# Fitting an antibody to a DUF5619 surface

How does an antibody cover greasy side chains while satisfying the charges and hydrogen-bonding groups right beside them? That is the problem posed by this site on a DUF5619 domain-containing protein from Archaeoglobales, where aromatic and aliphatic residues lie among arginines and an acidic, cysteine-bearing loop.

Target sequence: MEVEVKIKDYEIDFEKATSLANSIASNFGEAMLLSWCDYKRGVRNPDVECCGENSWEIYAKNRGGNLKIKINEDYAFMFRIQ

Starting antibody Fv: VH: QVQLQESGPGLVKPSETLSLTCTVSGGSMSSRRQYWGWIRQPPGKGLEWIGSIYTVGLPFYNPSLKSRVTISVDTSKNQFSLKMNSMTAADTAVYYCARNDYLRIGDDDGDVAYAFLYWGQGTLVTVSS VL: QSALTQPPSVSGAPGQRVAISCTGSSALIGDGNDVHWYQQLPRTAPKLLIYGNKYRPSGVPDRFSGSQSGTSASLVITGLQPEDEADYFCQSEDLSLQVTVFGTGTKVTVL

Predicted structure:
Amino acid sequence: MEVEVKIKDYEIDFEKATSLANSIASNFGEAMLLSWCDYKRGVRNPDVECCGENSWEIYAKNRGGNLKIKINEDYAFMFRIQ
Amino acid sequence: QVQLQESGPGLVKPSETLSLTCTVSGGSMSSRRQYWGWIRQPPGKGLEWIGSIYTVGLPFYNPSLKSRVTISVDTSKNQFSLKMNSMTAADTAVYYCARNDYLRIGDDDGDVAYAFLYWGQGTLVTVSS
Amino acid sequence: QSALTQPPSVSGAPGQRVAISCTGSSALIGDGNDVHWYQQLPRTAPKLLIYGNKYRPSGVPDRFSGSQSGTSASLVITGLQPEDEADYFCQSEDLSLQVTVFGTGTKVTVL
């Protein structure tokens, strides 16, 4: 499942994007954030050498990640919903 | 090989600002896979995470301290720093810097865990009149 | 907010087994979270002892083991030795809040 959020005329930062993603995810069940990517800074958690730029997403899917939330082209978050 | 060393004043007056620097040697701060933390320990008490920062300048702070803490990185000097405003006696502690590294878990490719693998020796900061 | 609770102290005689619990919310200890353990010898910096719930860094003896089940993690020391007398801290992250949390700490006493 994927949710895409487009925000016009407001530059959301990482902290606010995280808060927004958590709020959206909570509407689908008990949510756990597993991984994230900040495309603006080119940083992600986790950053796994063997799996390239999508490593954070593969990491989460292997751990039951089933909801991806994208905010503009700037941030993405992987959740497990139960 | 990698060594971290805290430096700064050992005594701070109440209401003043603490400034600490962590110098990294035996390695560089160029990897995006590592992040840098400040952890403190009041005498006889437990460890409290103050905050962390990725080399690119993305910081994360303990919410209870966030209003008075700034962490920054200077990669040209292999250093990261802590500023903490409005110091009180409750802020008397040993201050540690540490590097969070990824470590392999299990046999599966791409499985890692992130933990504070390298620590400085700590510096005691006393807040007293 | 988020907390990791440990017993304040445990004790054992040399050669015995001691276990240290670390309990928290499902956001800190549960499927998908890694729990790490640190040993702090007197007057020294913490040292990583266990990472990713159960893995030992190079140089850590195999008498130290970790496990996780439900919202609880455990560090077990078998064959307790005098040099194991130290403080032990668990640590996890709540990624939703973007925070790192250390446990309350456990003093291990060797009798």
């Amino acid at each position: 499942m994927e949710v895409e959020v487009k925000i016009k005329d407001y530059e959301i930062d990482f902290e606010k994007a995280t808060s927004l993603a958590n709020s959206i995810a909570s509407n689908f069940g008990e949510a756990m954030l597993l991984s994230w990517c900040d495309y603006k800074r080119g940083v992600r958690n986790p950053d796994v050498e063997c799996c390239g730029e999508n490593s954070w997403e593969i990491y989460a899917k292997n751990r039951g990640g089933n909801l991806k939330i994208k905010i503009n082209e700037d941030y993405a978050f992987m959740f497990r919903i139960q | 090989q990698v060594q971290l060393q805290e430096s700064g004043p050992g005594l701070v007056k109440p209401s003043e600002t603490l400034s600490l620097t962590c110098t990294v040697s035996g390695g560089s701060m160029s990897s995006r896979r590592q992040y840098w933390g400040w952890i403190r320990q009041p005498p006889g008490k437990g460890l409290e995470w103050i905050g962390s920062i990725y080399t690119v300048g993305l910081p994360f702070y303990n919410p209870s301290l966030k209003s008075r803490v700034t962490i920054s990185v200077d990669t040209s000097k292999n250093q990261f720093s802590l500023k903490m405003n409005s110091m009180t006696a409750a802020d008397t502690a040993v201050y540690y810097c540490a590097r969070n590294d990824y470590l392999r878990i299990g046999d599966d490719d791409g499985d890692v865990a992130y933990a504070f693998l390298y620590w400085g020796q700590g510096t005691l900061v006393t807040v007293s009149s | 907010q988020s907390a990791l609770t440990q017993p304040p102290s445990v004790s054992g005689a040399p050669g015995q087994r001691v276990a240290i619990s670390c309990t928290g919310s499902s956001a800190l200890i549960g499927d998908g979270n890694d729990v790490h353990w640190y040993q702090q010898l007197p007057r020294t910096a913490p040292k990583l002892l266990i990472y990713g719930n159960k893995y030992r860094p190079s140089g850590v003896p195999d008498r130290f083991s970790g496990s996780q089940s439900g919202t609880s993690a455990s560090l077990v020391i078998t064959g307790l030795q005098p040099e194991d007398e130290a403080d032990y801290f668990c640590q996890s992250e709540d990624l939703s809040l973007q925070v790192t949390v250390f446990g309350t700490g456990t003093k291990v006493t060797v009798l």

All structures and binding effects here are computed, and none has been tested experimentally. Antibody residues are labelled VH or VL, and numbering runs sequentially along each chain rather than following an antibody scheme. Each round starts from, and is compared with, the best design so far.

## Round 1: L to P at VL position 95

VL L95, in CDR-L3, rests against target strand residues L33, L34 and W36. Does proline here sacrifice binding strength?

Prediction: Yes, strength is sacrificed, so leucine stays. Proline touches the target's M32 and L33 but loses L34 and W36, probably because its compact ring lacks leucine's reach.

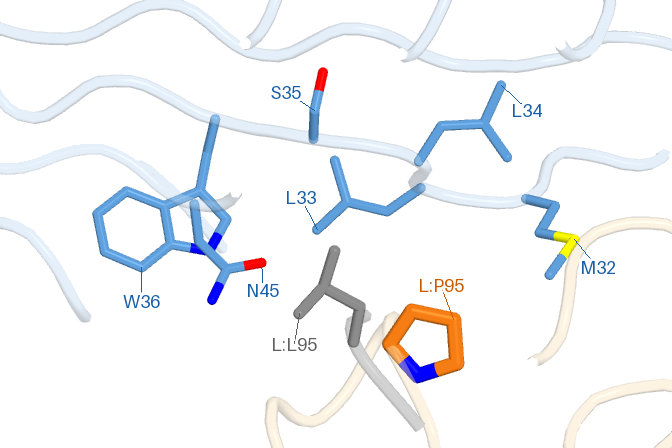
L (gray) to P (orange) at VL position 95, with target residues including L33, L34 and W36 in blue. The close-ups each come from a single predicted structure, whose polar contacts are dashed; the discussion ignores those that don't recur across predictions.

## Round 2: G to A at VL position 32

VL G32, in CDR-L1, only grazes the target's M32, Y59 and R80. Can I order the alanine variant without worrying about losing binding?

Prediction: Yes, binding should improve, and the mutation is carried forward. Alanine settles against target M32, suggesting that its methyl fills a small gap. VL D31 trades a backbone hydrogen bond to target R80 for a salt bridge, and VH R104 pairs with target E49.

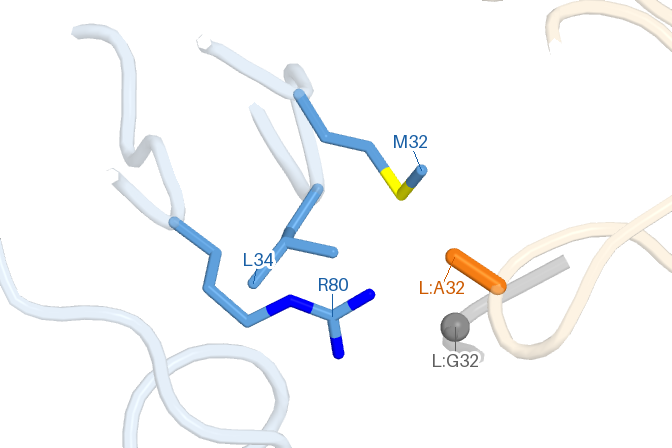
G to A at VL position 32, with target M32, L34 and R80.

## Round 3: R to Y at VH position 32, S to A at VL position 96

VH R32, in CDR-H1, forms a salt bridge with target D47, close to the target's positively charged R44. VL S96, in CDR-L3, hydrogen-bonds through its backbone to target N22. Does the tyrosine and alanine pair retain, exceed or fall short of current binding?

Prediction: It falls short. Tyrosine still touches D47 and alanine keeps the backbone bond, but the D47 salt bridge goes, as does VH R104's. Losing the charge may matter, though neither mutation is tested alone.

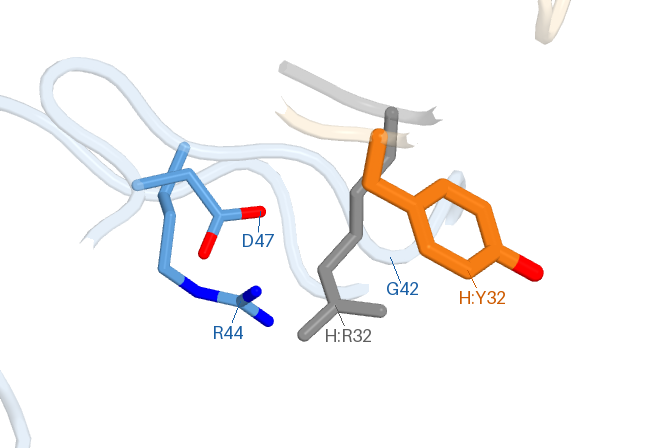
R to Y at VH position 32, with target R44 and D47.

## Round 4: L to I at VH position 58

VL and VH both reach target W36, and VH L58, in CDR-H2, nestles between it and the target's F14 and R41. Quick check on isoleucine: gain, loss or wash?

Prediction: A large loss. Isoleucine contacts target R41 and V43 but leaves both aromatic rings, and VH Y54 loses its hydrogen bond to target N45. Branching nearer the backbone apparently spoils the fit, despite new contacts elsewhere.

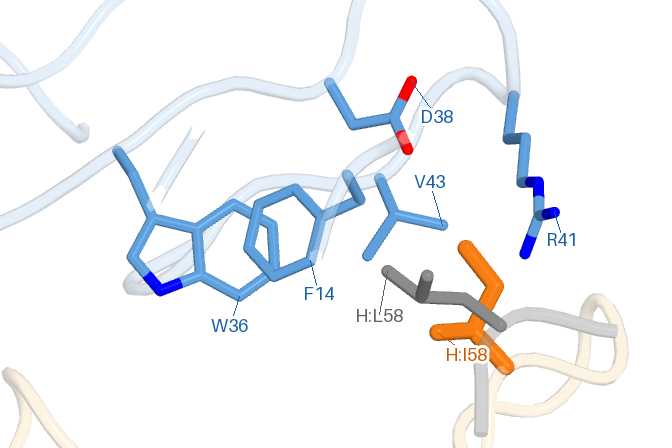
L to I at VH position 58, with target F14, W36, R41 and V43.

## Round 5: L to A at VH position 117

VH L117, in CDR-H3, makes no consistent contact with the target. In deciding what to keep, should we expect alanine to bind worse?

Prediction: No, about the same. Alanine makes no lasting contact either, which likely explains the indifference. Leucine stays.

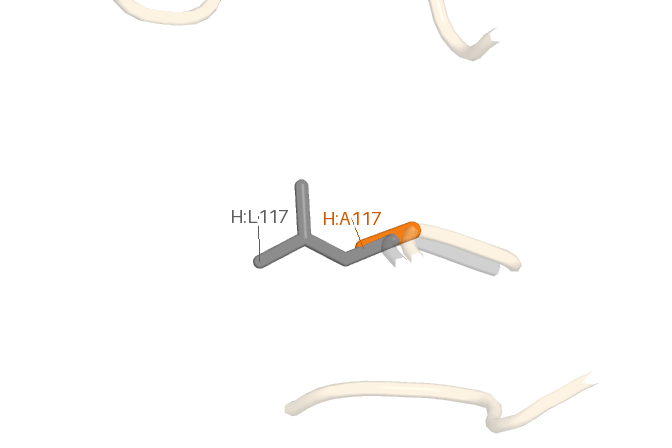
L to A at VH position 117, with no target residue near enough to draw.

## Round 6: V to I at VH position 56

VH V56, in CDR-H2, leans on the target's R41 and V43. How does isoleucine rate for binding?

Prediction: Harmful, most likely. Isoleucine touches the same two residues, so local contacts do not explain the drop. Elsewhere, VH R104 loses its salt bridge.

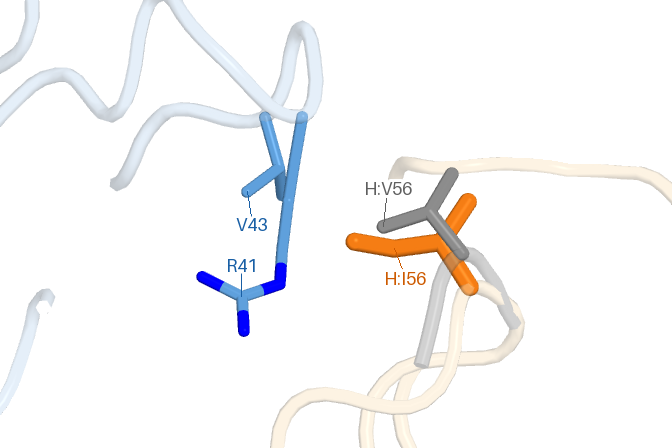
V to I at VH position 56, with target R41 and V43.

## Round 7: D to E at VH position 109, S to A at VL position 96

VH D109, in CDR-H3, sits against target C50, while VL S96 makes its backbone bond to target N22. Do glutamate and alanine together sacrifice binding strength?

Prediction: Yes, strength drops. Glutamate shifts to target C51 and I58 and makes a backbone hydrogen bond to target N62. Alanine keeps the N22 bond, and VH R104's bridge disappears. Round 3 shares this alanine, making it a suspect without isolating its effect.

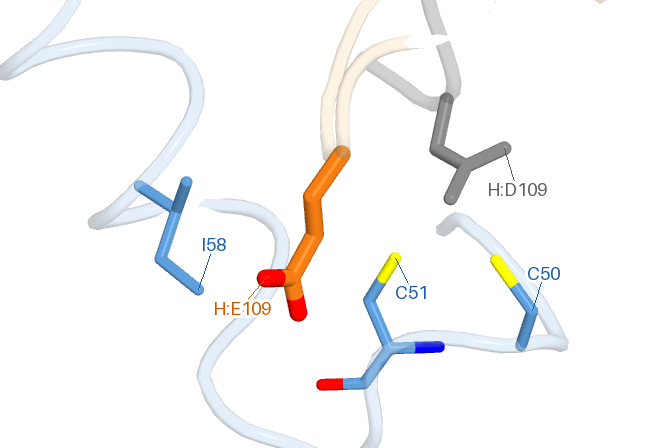
D to E at VH position 109, with target C50, C51 and I58.

## Round 8: D to T at VH position 109

Here VH D109, the neighbour of target C50, changes alone. Can I order the threonine variant without risking binding?

Prediction: Yes, binding should hold steady. Threonine only brushes target V48 and C50, and VH R104's bridge is lost again. Neither that bridge nor aspartate's charge seems essential. Without a gain, aspartate stays.

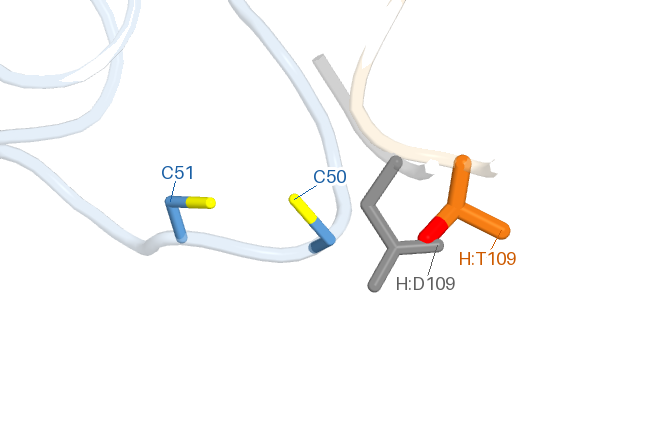
D to T at VH position 109, with target C50 and C51.

## Round 9: Q to V at VL position 98

VL Q98, in CDR-L3, lies against F14 on a target helix. Does valine retain, exceed or fall short of the binding of the best design so far?

Prediction: It falls short. Valine loses F14 and merely skims target T18, L33 and W36. It is probably too short to replace glutamine, even though VL L95 gains contact with target M32.

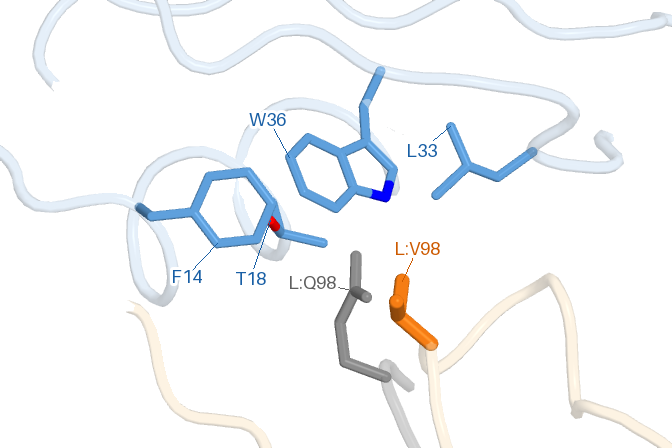
Q to V at VL position 98, with target F14, T18, L33 and W36.

## Round 10: V to T at VH position 56, D to Y at VH position 111

VH V56 touches target R41 and V43, and VH D111, in CDR-H3, forms a salt bridge with target R63. Threonine plus tyrosine: gain, loss or wash?

Prediction: A large loss. Threonine keeps only V43. Tyrosine lies against target N62 and R63 and hydrogen-bonds to the N62 backbone, but cannot form the salt bridge. VH Y54 also loses its bond to target N45. Either mutation, or both, could be responsible.

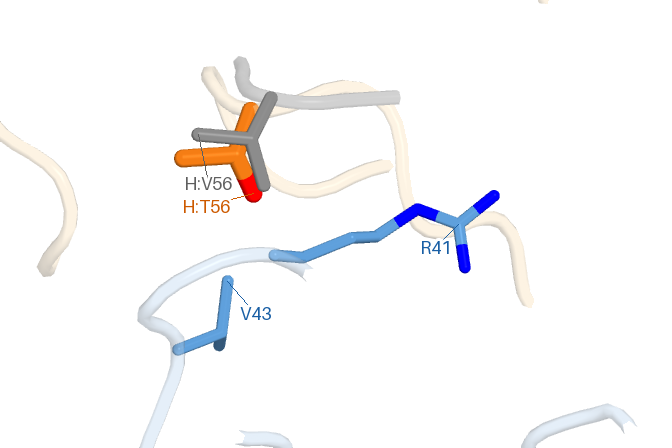
V to T at VH position 56, with target R41 and V43.

## Round 11: L to Y at VH position 58

VH L58 contacts target F14, W36 and R41. Should we expect a tyrosine here to bind worse than the best design so far?

Prediction: Yes, far worse. Tyrosine reaches target F14, D38, R41 and V43 and hydrogen-bonds to D38, but loses W36. VH Y54 also loses its hold on target W36 and N45, suggesting that the bulky ring disturbs its neighbours.

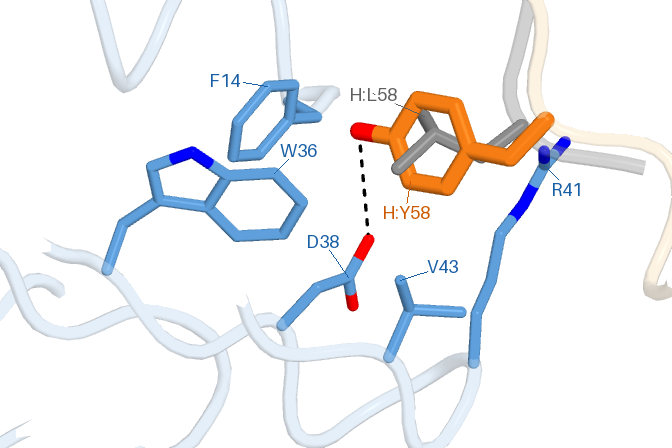
L to Y at VH position 58, with target F14, W36, D38 and R41.

## Round 12: L to A at VH position 58

This mutation trims the leucine that meets target F14, W36 and R41 to a methyl group. How does it rate?

Prediction: Very harmful, most likely. Alanine touches target R41 and V43 but neither ring, and VH V56 loses both its contacts. All three replacements at VH position 58 give up W36, so leucine's particular shape appears to matter.

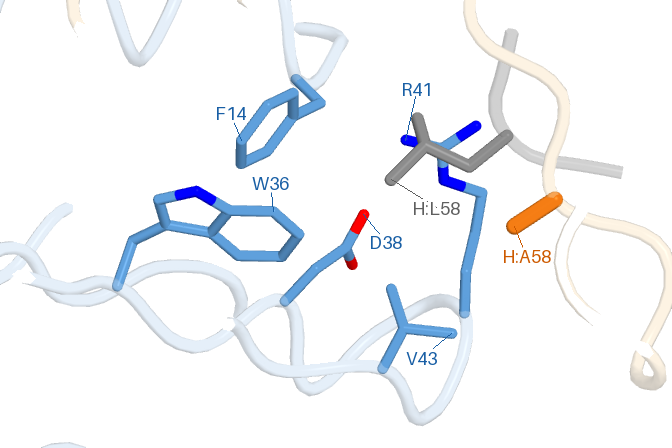
L to A at VH position 58, with target F14, W36, R41 and V43.

## Round 13: Y to K at VH position 54

VH Y54, in CDR-H2, presses against target W36 and V43 and hydrogen-bonds to target N45. Does lysine sacrifice binding strength?

Prediction: Yes, a great deal. Lysine still touches W36 and V43, but the N45 bond is gone. A flexible, charged chain is probably a poor substitute for a rigid ring holding a hydroxyl in place.

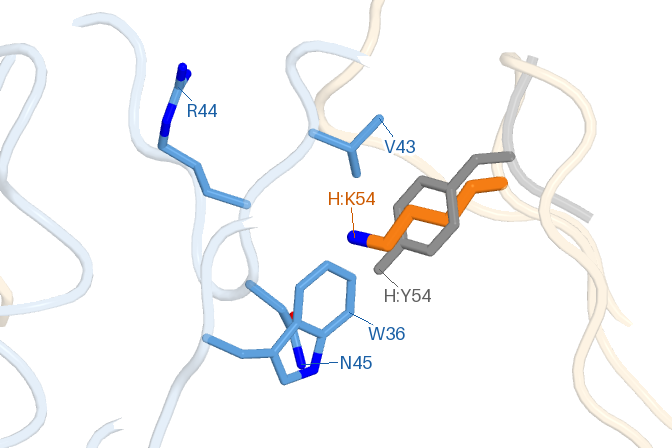
Y to K at VH position 54, with target W36, V43 and N45.

## Round 14: S to N at VL position 96

VL S96 holds target N22 through a backbone hydrogen bond. Can I order the asparagine variant without fear of weaker binding?

Prediction: Yes, binding should improve, and asparagine is carried forward. It keeps that bond, adds another to N22, hydrogen-bonds to the backbone of target A31 and L33, and rests on target M32. An amide both donates and accepts hydrogen bonds, which likely suits this strand. The gain comes despite losing VH R104's bridge.

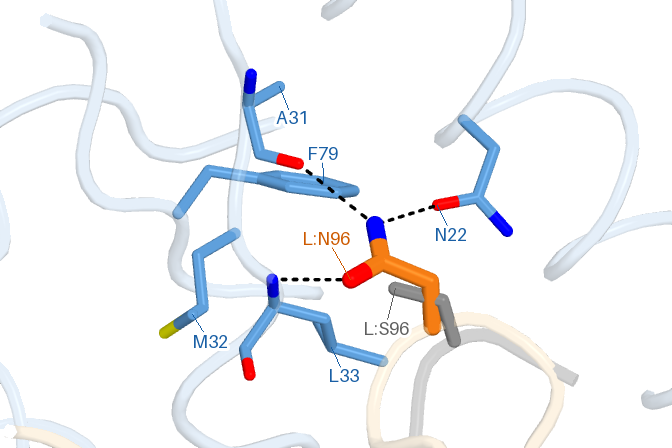
S to N at VL position 96, with target N22, A31, M32 and L33.

## Round 15: Y to F at VH position 102

VH Y102, in CDR-H3, now makes only glancing contact with target E49. Does phenylalanine retain, exceed or fall short of current binding?

Prediction: It retains it. Phenylalanine just grazes target D47, and the missing hydroxyl seems to contribute little in this design. Tyrosine stays.

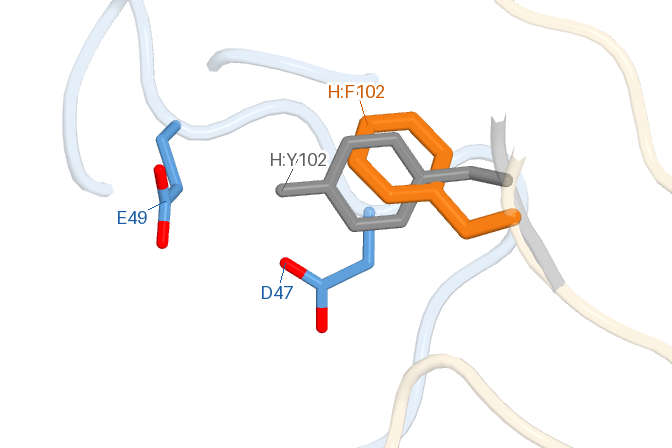
Y to F at VH position 102, with target D47 and E49.

## Round 16: R to Y at VH position 33, G to H at VH position 110

VH R33, in CDR-H1, touches target D47 and E49, making a salt bridge with D47 and a hydrogen bond to its backbone. VH G110, in CDR-H3, scarcely reaches target V48 and Y59. Tyrosine plus histidine: gain, loss or wash?

Prediction: A gain, and both are carried forward. Tyrosine lies along target D47, V48 and E49, while histidine meets target C51, S55 and I58. VH D108 and D111 gain hydrogen bonds to target N62, and VH Y102 to the E49 backbone, though VL Q98 loses some contacts. Broader packing may outweigh the lost salt bridge, but neither mutation can be credited alone.

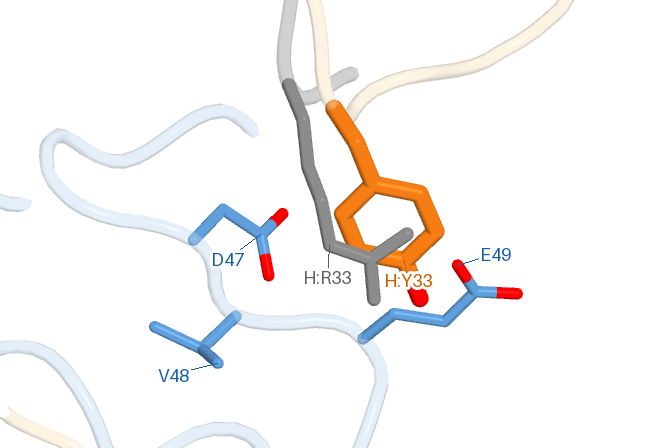
R to Y at VH position 33, with target D47, V48 and E49.

## Round 17: L to M at VL position 95

VL L95 still covers target L33, L34 and W36. Should we expect methionine to bind worse?

Prediction: No, about the same, so leucine stays. Methionine keeps only L33, so losing L34 and W36 cannot fully explain round 1. Proline's constraint on the backbone may have mattered more.

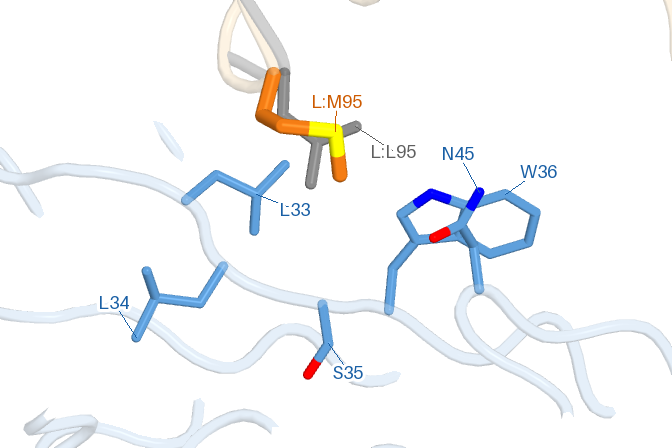
L to M at VL position 95, with target L33, L34 and W36.

## Round 18: D to S at VH position 111

VH D111 now hydrogen-bonds to target N62. How does serine rate for binding?

Prediction: Harmful, most likely. Serine loses that bond and hardly reaches target R63. The salt bridge from VL D34 to R63 and the bond from VH Y102 to target E49 also go. Aspartate's reach and charge probably help organize this region.

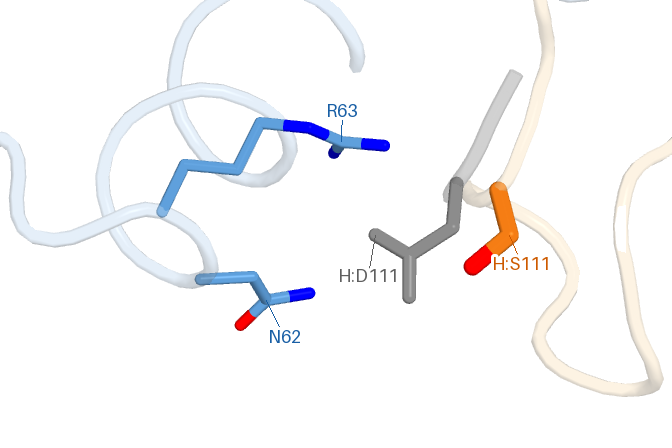
D to S at VH position 111, with target N62 and R63.

## The resulting design

The best design overall comes from round 16 and is predicted to bind far better than the start, with a confidently modelled interface. It carries G to A at VL position 32, S to N at VL position 96, R to Y at VH position 33 and G to H at VH position 110.

Final sequence: VH: QVQLQESGPGLVKPSETLSLTCTVSGGSMSSRYQYWGWIRQPPGKGLEWIGSIYTVGLPFYNPSLKSRVTISVDTSKNQFSLKMNSMTAADTAVYYCARNDYLRIGDDDHDVAYAFLYWGQGTLVTVSS VL: QSALTQPPSVSGAPGQRVAISCTGSSALIGDANDVHWYQQLPRTAPKLLIYGNKYRPSGVPDRFSGSQSGTSASLVITGLQPEDEADYFCQSEDLNLQVTVFGTGTKVTVL

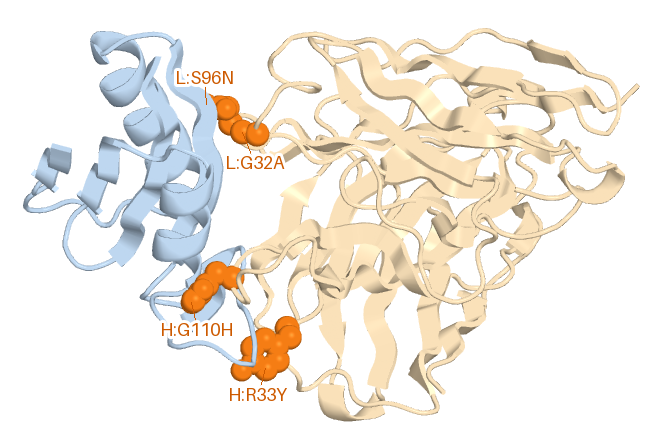
The final complex, with the target pale blue, the antibody pale orange and side chains that differ from the start as orange spheres.

## What this target wants

The predictions favor a precise fit around target F14, W36 and V43: leucine at VH 58, valine at VH 56 and tyrosine at VH 54, bonded to target N45. Along the target's A31 to L34 stretch, they favor a small methyl at VL 32, an amide at VL 96 and leucine or methionine at VL 95. Glutamine at VL 98 supplies the reach to target F14.

Around the target's acidic loop and nearby helix, they favor tyrosine at VH 33 together with histidine at VH 110, and aspartate at VH 111 near target N62 and R63. Keeping VH R32 opposite target D47 also looks prudent.

Above all, the predictions argue against reshaping VH 58 or putting lysine at VH 54. They also disfavor proline at VL 95, isoleucine at VH 56 and shorter side chains at VL 98 or VH 111.